Client: A phenylalanine stands at the middle of this site, its ring surrounded by binder side chains. The target is a bacterial cytokinin riboside 5'-monophosphate phosphoribohydrolase, and its partner is a 93-residue minibinder.

Target: MPNGKRPKPQHAPKPPHQDPEFLSSTPARPIRILGEYIHPLVQLKREGIGDTVVMFGSARIESRETAQARHTRLKKENVSKMSAASLAKHRAALRHAKNLLEMSRYYEEARQLSHKLTSWSLTLGPRPRRFVVCSGGGPGIMEAANRGAYEAGGKSIGLSIELPHEQFANPYISPELSFNFKYFFMRKLWFAQIAKALIVFPGGFGTMDELWEMLTLLQTHKLPQHNIILIYGKKYWDEVLNWKAMVRWGTINEDEYKMLQFADTVDEAFDHIRAGLEKYHMGVDAFLQAY

Starting binder: SDFDEFVDIIFDFLLTVLTFMKAQADASNNEALSKVLTKALDKLQEVKDNISSESAFDDMVKLLDFASKLIDMEDDGEEFDDDLLDEFDDLFN

Computed backbone of the complex, before any changes:
């Protein structure tokens, strides 16, 4: 057939890396996931991060200042004109605020522990930076962890997860080490990849989920041996979880239980973590090589 | 070269991801996933050992796409079954 008329030339389309519709599509999934590998890898190496200490805990546990302010505000409310139903709600809210004020000790203790760890980490030099504090990037205990590192004058890492709503990483994360993940698997991988210790403060379902995943990987010898697992806040954990009953009923064994360290004070926790890190993790081939 | 560095990063990514995912599958006794990940790791080693072959780059891209699919499936809470093994084998026929 003779040639028909050609359409007019069009402007060149955007290159694929500048096309947000392509980058969001199903066929571009490998690119998005590879980005969540390469970007943290490059930034961690650029900043000389050799390894991490991960701190987990409740996003709901607030600073003493914030918890005190809420409790004080509720305590000052005039209850004399409340109906019986409103008074019952107020009393429940006041009890809850008082309990959160009690729990605020753990925010302050996470902050203090992170400060001590970071102060010690700084004595080991910056090439590489060893045992850098890493959190999930959110509020509560995660914020306290990053805050303590910031106040010690050190760097810290935040591994945040993308949520359907607008979100903010806590303000204490080092800006060059703040990462936001779409893929839970990739975030979990980066928590595990270079961590030498896991410190677990009081928390709920999310905290327990992360703890259980790491414990089962250690139980099956799928992560390096001698990683330190410290359960902070023995009073809280004894109330909500009976570790020794698990051993007695055979759902874990004595060796698995012995992987856990327990502490209820900042100095005790710091001494346990430092001693374990010094004994097992000072070797060169045990950390991420810098550029 | 820049290409060699790119290949190295892709192999590092695939090894890291597949190894970590297999560790999780083994820890949770997910036999179907563990079996397919074993085959994927074996294929990755084969591609590495034969990087000069005509099919090496194409096989690497297929492994990258497959690994990425598995990550997405896990994040979405999808179940892994023996159909994955057939799907994997079909990629490399």
């Amino acid at each position: 057939m003779p040639n028909g008329k050609r359409p007019k030339p069009q402007h060149a389309p955007k290159p694929p890396h500048q096309d947000p519709e392509f980058l969001s599509s199903t066929p571009a999934r490998p690119i998005r996931i590879l980005g969540e590998y390469i970007h943290p890898l490059v930034q961690l190496k650029r900043e000389g991060i050799g390894d991490t200490v991960v701190m987990f805990g409740s996003a709901r546990i607030e600073s003493r200042e914030t918890a005190q302010a809420r409790h004080t505000r509720l305590k000052k409310e005039n209850v004399s004109k409340m109906s019986a139903a409103s008074l019952a709600k107020h009393r429940a809210a006041l009890r809850h605020a008082k309990n959160l004020l009690e729990m605020s000790r753990y925010y302050e203790e996470a902050r203090q522990l992170s400060h001590k760890l970071t102060s010690w980490s700084l004595t080991l030099g910056p090439r590489p930076r060893r045992f850098v504090v890493c959190s999930g990037g959110g509020p509560g205990i995660m914020e306290a962890a990053n805050r303590g590192a910031y106040e010690a004058g050190g760097k810290s890492i935040g591994l945040s997860i993308e949520l359907p709503h607008e979100q903010f990483a806590n303000p204490y994360i080092s800006p060059e080490l703040s990462f936001n993940f779409k893929y839970f698997f990739m975030r979990k991988l980066w928590f595990a990849q270079i961590a030498k210790a896991l410190i677990v403060f009081p928390g709920g379902f999310g905290t327990m989920d992360e703890l259980w995943e790491m414990l089962t990987l250690l139980q099956t010898h799928k992560l390096p041996q001698h990683n330190i697992i410290l359960i902070y806040g023995k009073k809280y954990w004894d109330e909500v979880l009976n570790w020794k009953a698990m051993v007695r009923w055979g759902t874990i064994n004595e060796d698995e239980y012995k992987m856990l360290q327990f502490a209820d004070t900042v100095d005790e926790a710091f001494d346990h973590i430092r001693a374990g890190l010094e004994k097992y993790h000072m070797g060169v081939d045990a950390f991420l090589q810098a550029y | 070269s820049d290409f060699d560095e790119f290949v190295d990063i892709i192999f590092d990514f695939l090894l890291t991801v597949l190894t970590f995912m297999k560790a999780q599958a083994d820890a949770s006794n997910n036999e179907a996933l563990s079996k397919v990940l074993t085959k994927a790791l074996d294929k990755l080693q084969e591609v590495k050992d034969n990087i000069s072959s005509e099919s090496a780059f194409d096989d690497m891209v297929k492994l990258l796409d497959f690994a990425s699919k598995l990550i997405d499936m896990e994040d979405d809470g999808e179940e892994f079954d023996d159909d994955l093994l057939d799907e994997f084998d079909d990629l490399f026929n």

How do they fit together?

Consultant: That residue is the target's F185. Binder helix 1 runs past it, from target Y37 to K222, while helix 3 spans target R29 to F184. All structures and binding effects here come from computation, not measurement. Each step is compared with the reference, the best design so far.

Client: What happens with S68V+D75A, both in binder helix 3?

Consultant: This design is predicted to bind more weakly, so the start remains the reference. V68 trades contact with target R29 for I33. D75 hydrogen-bonds to the backbone of target F184 and F185, whereas alanine cannot and only grazes Y183. That loss is a plausible cause, though the substitutions are not separated.

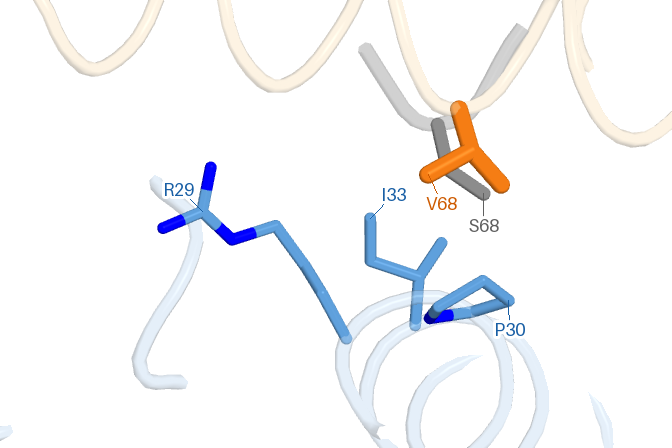
S68V beside target R29, P30 and I33, with the old side chain gray, the new one orange and target residues blue. Here and below, any dashes link polar atoms that lie close in one sampled model; the text counts only contacts that most of the models share.

Client: And D12M+S68T?

Consultant: Predicted affinity is about the same, and the reference stays. In helix 1, M12 gives up the aspartate's hydrogen bond to target Y37 but lies against Y37 and Y291. T68 exchanges target R29 for I33. New nonpolar contact may roughly offset the polar contact lost.

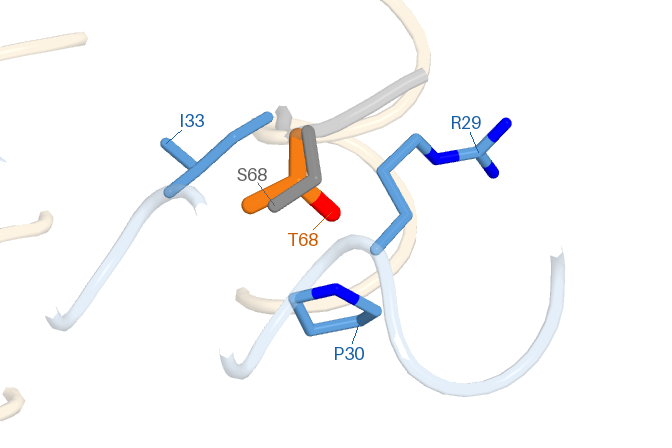
S68T with target R29, P30 and I33.

Client: What about S68T+D72E?

Consultant: The pair is expected to enhance affinity and becomes the reference. T68 adds target I33 while keeping R29 and P30. Where D72 forms a salt bridge with target R29, the longer glutamate reaches R32 as well, and binder D65 also pairs with R29. Better pairing with these arginines probably helps, although threonine may contribute.

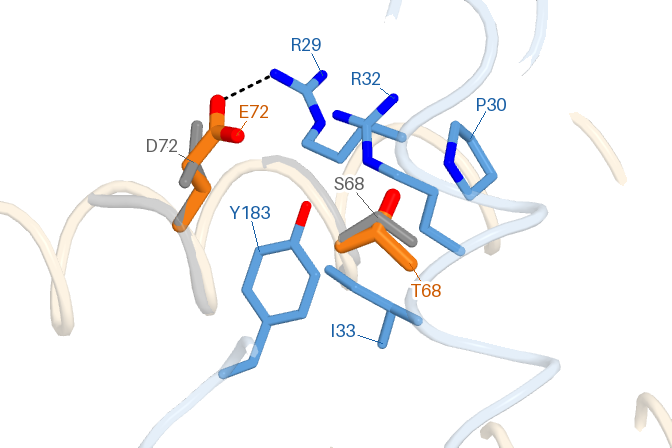
S68T+D72E among target R29, P30, R32, I33 and Y183.

Client: How does F13L+E72L compare?

Consultant: It is predicted to bind far more weakly and is dropped. In helix 1, F13 rests against target I33, L34 and Y37, and the smaller leucine loses I33. L72 touches target R29 and Y183 but cannot form salt bridges, and binder D65 loses its bridge too. Poorer hydrophobic filling and lost charge pairing could both matter.

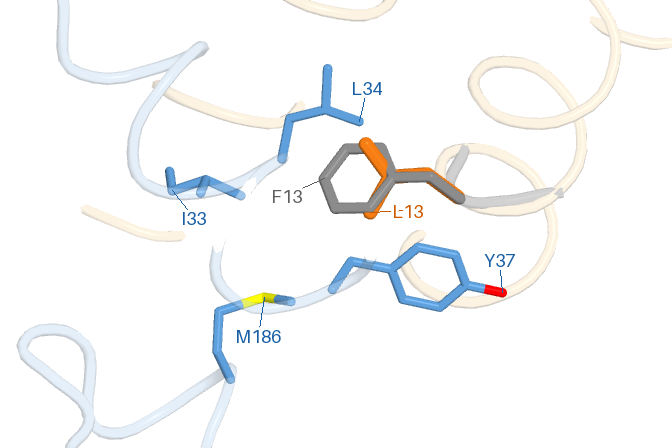
F13L with target I33, L34, Y37 and M186.

Client: What does D12M+A23M do?

Consultant: It leaves expected affinity essentially unchanged, so neither substitution is kept. M12 again swaps the hydrogen bond to target Y37 for contact with Y37 and Y291. Farther along helix 1, M23 extends beyond target K222 to L223. Touching more surface brings no evident benefit here.

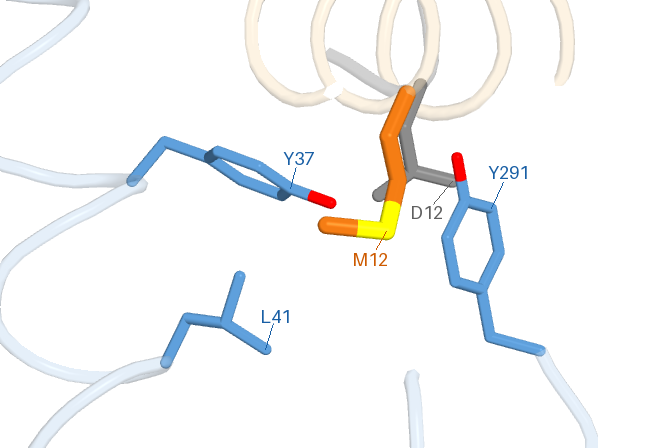
D12M near target Y37, L41 and Y291.

Client: And F13W+F20W+D75S?

Consultant: This step is expected to reduce affinity sharply, and the reference holds. W13 adds target M186, but W20, in the helix 1 position facing target F185 and L189, loses A192. S75 lacks the backbone hydrogen bonds, and binder Q24 loses its bond to target K188. The tryptophans may be too bulky, but no single substitution can be blamed.

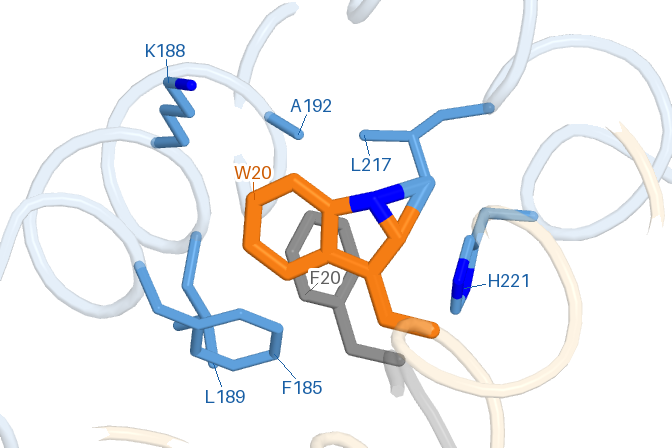
F20W among target F185, K188, L189, A192, L217 and H221.

Client: What about D12M+T16D+Q24R, all in helix 1?

Consultant: The binder is predicted to bind more tightly, and all three carry forward into the reference. M12 lies against target Y37 and L41. D16 gives up threonine's contact with target L189 and hydrogen-bonds to Y37 and Q193, so the tyrosine still has a polar partner. R24 replaces a hydrogen bond to target K188 with a salt bridge to E213. Since the earlier pairs containing D12M are neutral, the new polar contacts seem the likelier explanation, though the three may cooperate.

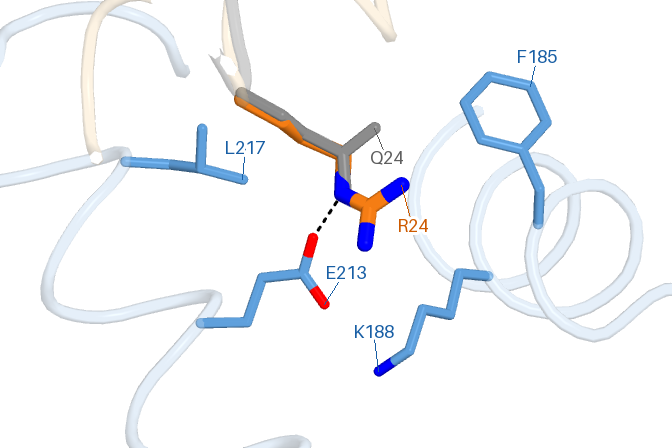
Q24R with target F185, K188, E213 and L217.

Client: How does A23M+L64Y fare?

Consultant: It is expected to reduce affinity and is not kept. M23 touches target K222, as alanine does. In helix 3, Y64 retains leucine's contacts with target P30 and L34 and adds a hydrogen bond to the P30 backbone. However, binder D65 and K69 lose target R29, and binder F13 loses target M186. The larger ring may disturb its surroundings.

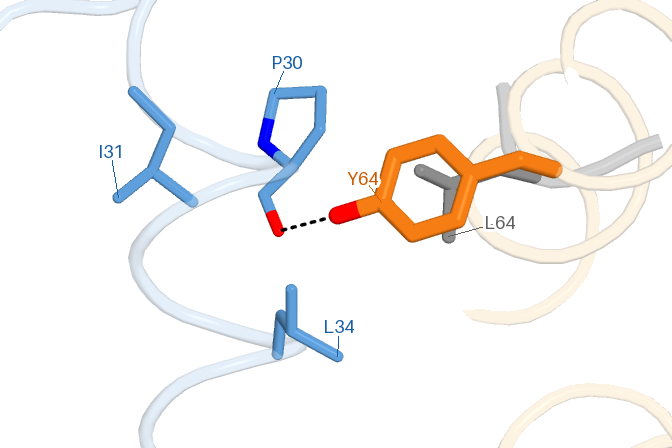
L64Y beside target P30, I31 and L34.

Client: And A23M+N93S?

Consultant: Predicted binding hardly moves, and the reference is retained. M23 still meets target K222, while binder position 93, in a loop, has no lasting target contact with either side chain. Methionine at 23 thus appears tolerated, which points to L64Y as the liability in the previous step.

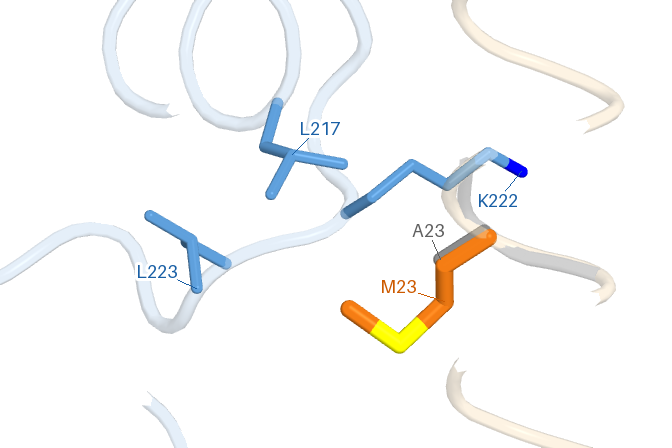
A23M near target L217, K222 and L223.

Client: What comes of R24F+E72R?

Consultant: The result is predicted to bind more weakly and is set aside. F24 touches target E213 and L217 but forfeits the salt bridge. R72 puts a positive charge beside target R29, where glutamate pairs with both R29 and R32. Each substitution removes a complementary charge, so either could be responsible.

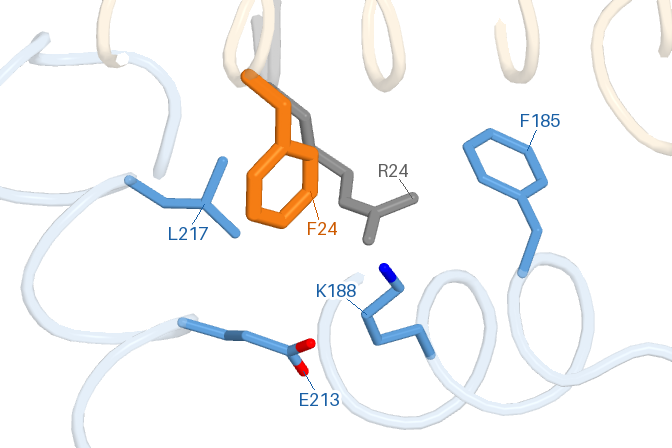
R24F with target F185, K188, E213 and L217.

Client: What about D16H+D75M?

Consultant: Together they are expected to reduce affinity, leaving the reference in place. H16 keeps the hydrogen bond to target Y37 and reaches F287, but loses Q193. M75 lies along target K182 and Y183 without bonding to the F184 and F185 backbone. The added contacts apparently fail to replace those hydrogen bonds.

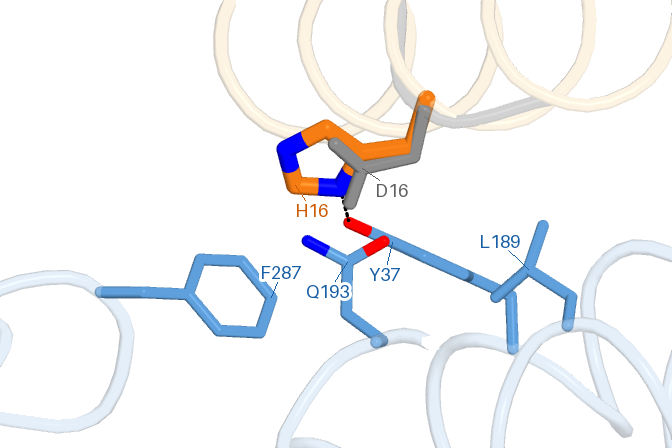
D16H among target Y37, L189, Q193 and F287.

Client: And R24H+D75S?

Consultant: This variant is also predicted to bind more weakly and is discarded. H24 makes a hydrogen bond to target E213 in place of the salt bridge. This time S75 preserves the bonds to the target's F184 and F185 backbone, though it loses the close fit against F184. Charge may matter at either position: histidine is mostly neutral, and serine generally attracts backbone amides less strongly than a carboxylate does.

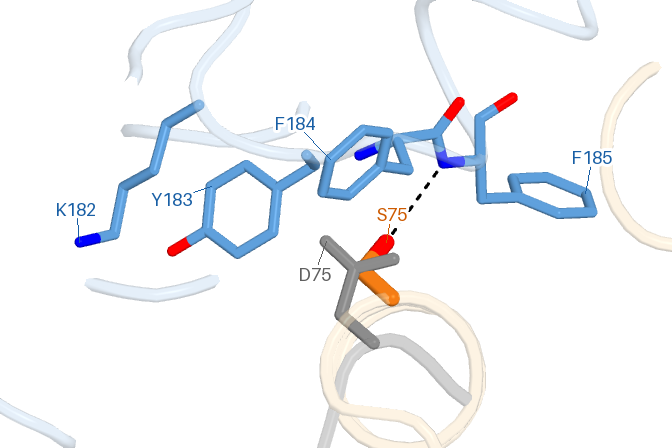
D75S beside target K182, Y183, F184 and F185.

Client: What does K69Q+E74Q do in helix 3?

Consultant: No appreciable change in affinity is predicted, so the reference stands. Q69 touches target R29 as lysine does, and binder position 74 only brushes target F185 either way. Binder E72 loses its bridge to target R32, which suggests that this particular bridge is not essential.

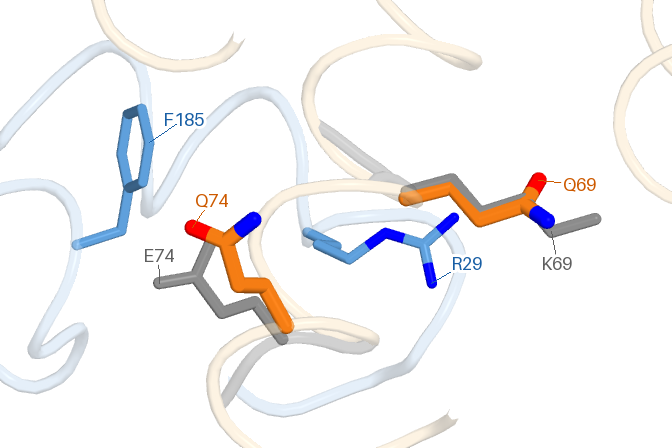
K69Q+E74Q with target R29 and F185.

Client: How about D16P+L64F?

Consultant: The pair is expected to reduce affinity greatly and is rejected. P16 loses the hydrogen bonds to target Y37 and Q193. Proline may also distort helix 1, consistent with binder I9, M12 and F13 each losing contact with part of the target. F64 keeps target P30 and L34, although its bulk could add to the cost.

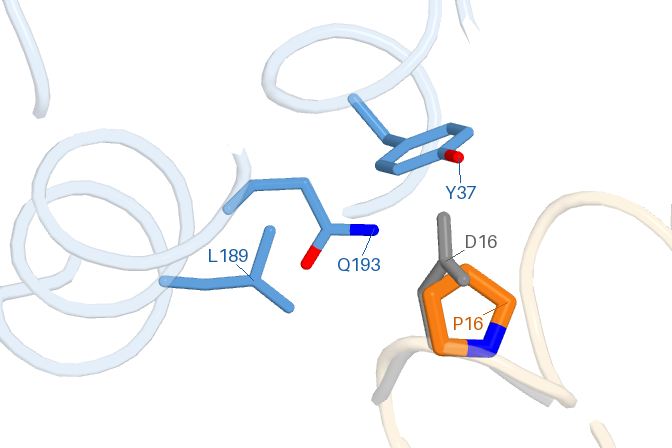
D16P near target Y37, L189 and Q193.

Client: And I71F+E74D?

Consultant: This design is predicted to bind much more weakly and is not adopted. In helix 3, F71 keeps isoleucine's contacts with target I33, Y183 and F185 and adds M186, while D74 stays marginal to the interface. Elsewhere, binder F13, L64 and D65 lose target M186, P30 and R29, respectively. The ring may crowd the interface, but the contacts alone do not explain so large an effect.

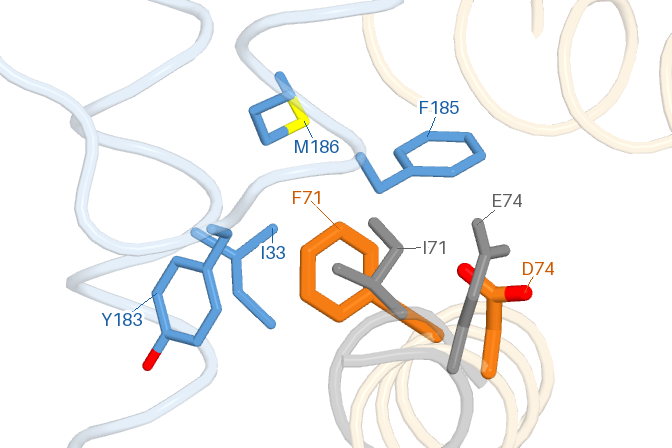
I71F+E74D among target I33, Y183, F185 and M186.

Client: Which design is best overall?

Consultant: The one carrying D12M+T16D+Q24R+S68T+D72E. It is predicted to bind more tightly than the start, and its interface is modelled with confidence.

Final binder: SDFDEFVDIIFMFLLDVLTFMKARADASNNEALSKVLTKALDKLQEVKDNISSESAFDDMVKLLDFATKLIEMEDDGEEFDDDLLDEFDDLFN

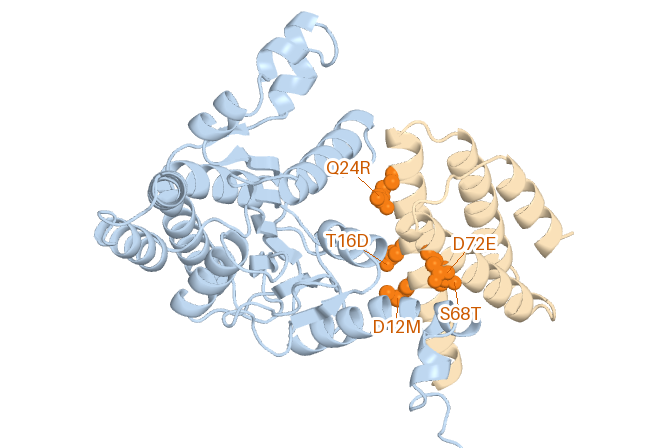
The final complex, with the target pale blue, the binder pale orange and side chains that differ from the start as orange spheres.

Client: So what does this target want from a binder?

Consultant: The predictions favor a closely fitted hydrophobic core: binder F13 against target I33, L34 and Y37, binder V17, F20, M21 and I71 around target F185, and binder L64 against target P30 and L34. M12 and T68 fit alongside, though neither shows a benefit of its own.

Around that core, they favor matched polar partners: aspartate at 16 for target Y37 and Q193, arginine at 24 for target E213, glutamate at 72 for target R29 and R32, and aspartate at 75 for the target's F184 and F185 backbone. Binder positions 23, 69 and 93 appear tolerant, as does glutamine at 74.

Because the substitutions come in groups, the warnings are inferences too. The predictions argue against shrinking F13, placing larger rings at 13, 20, 64 or 71, putting proline in helix 1, and removing or reversing the charges at 16, 24, 72 and 75.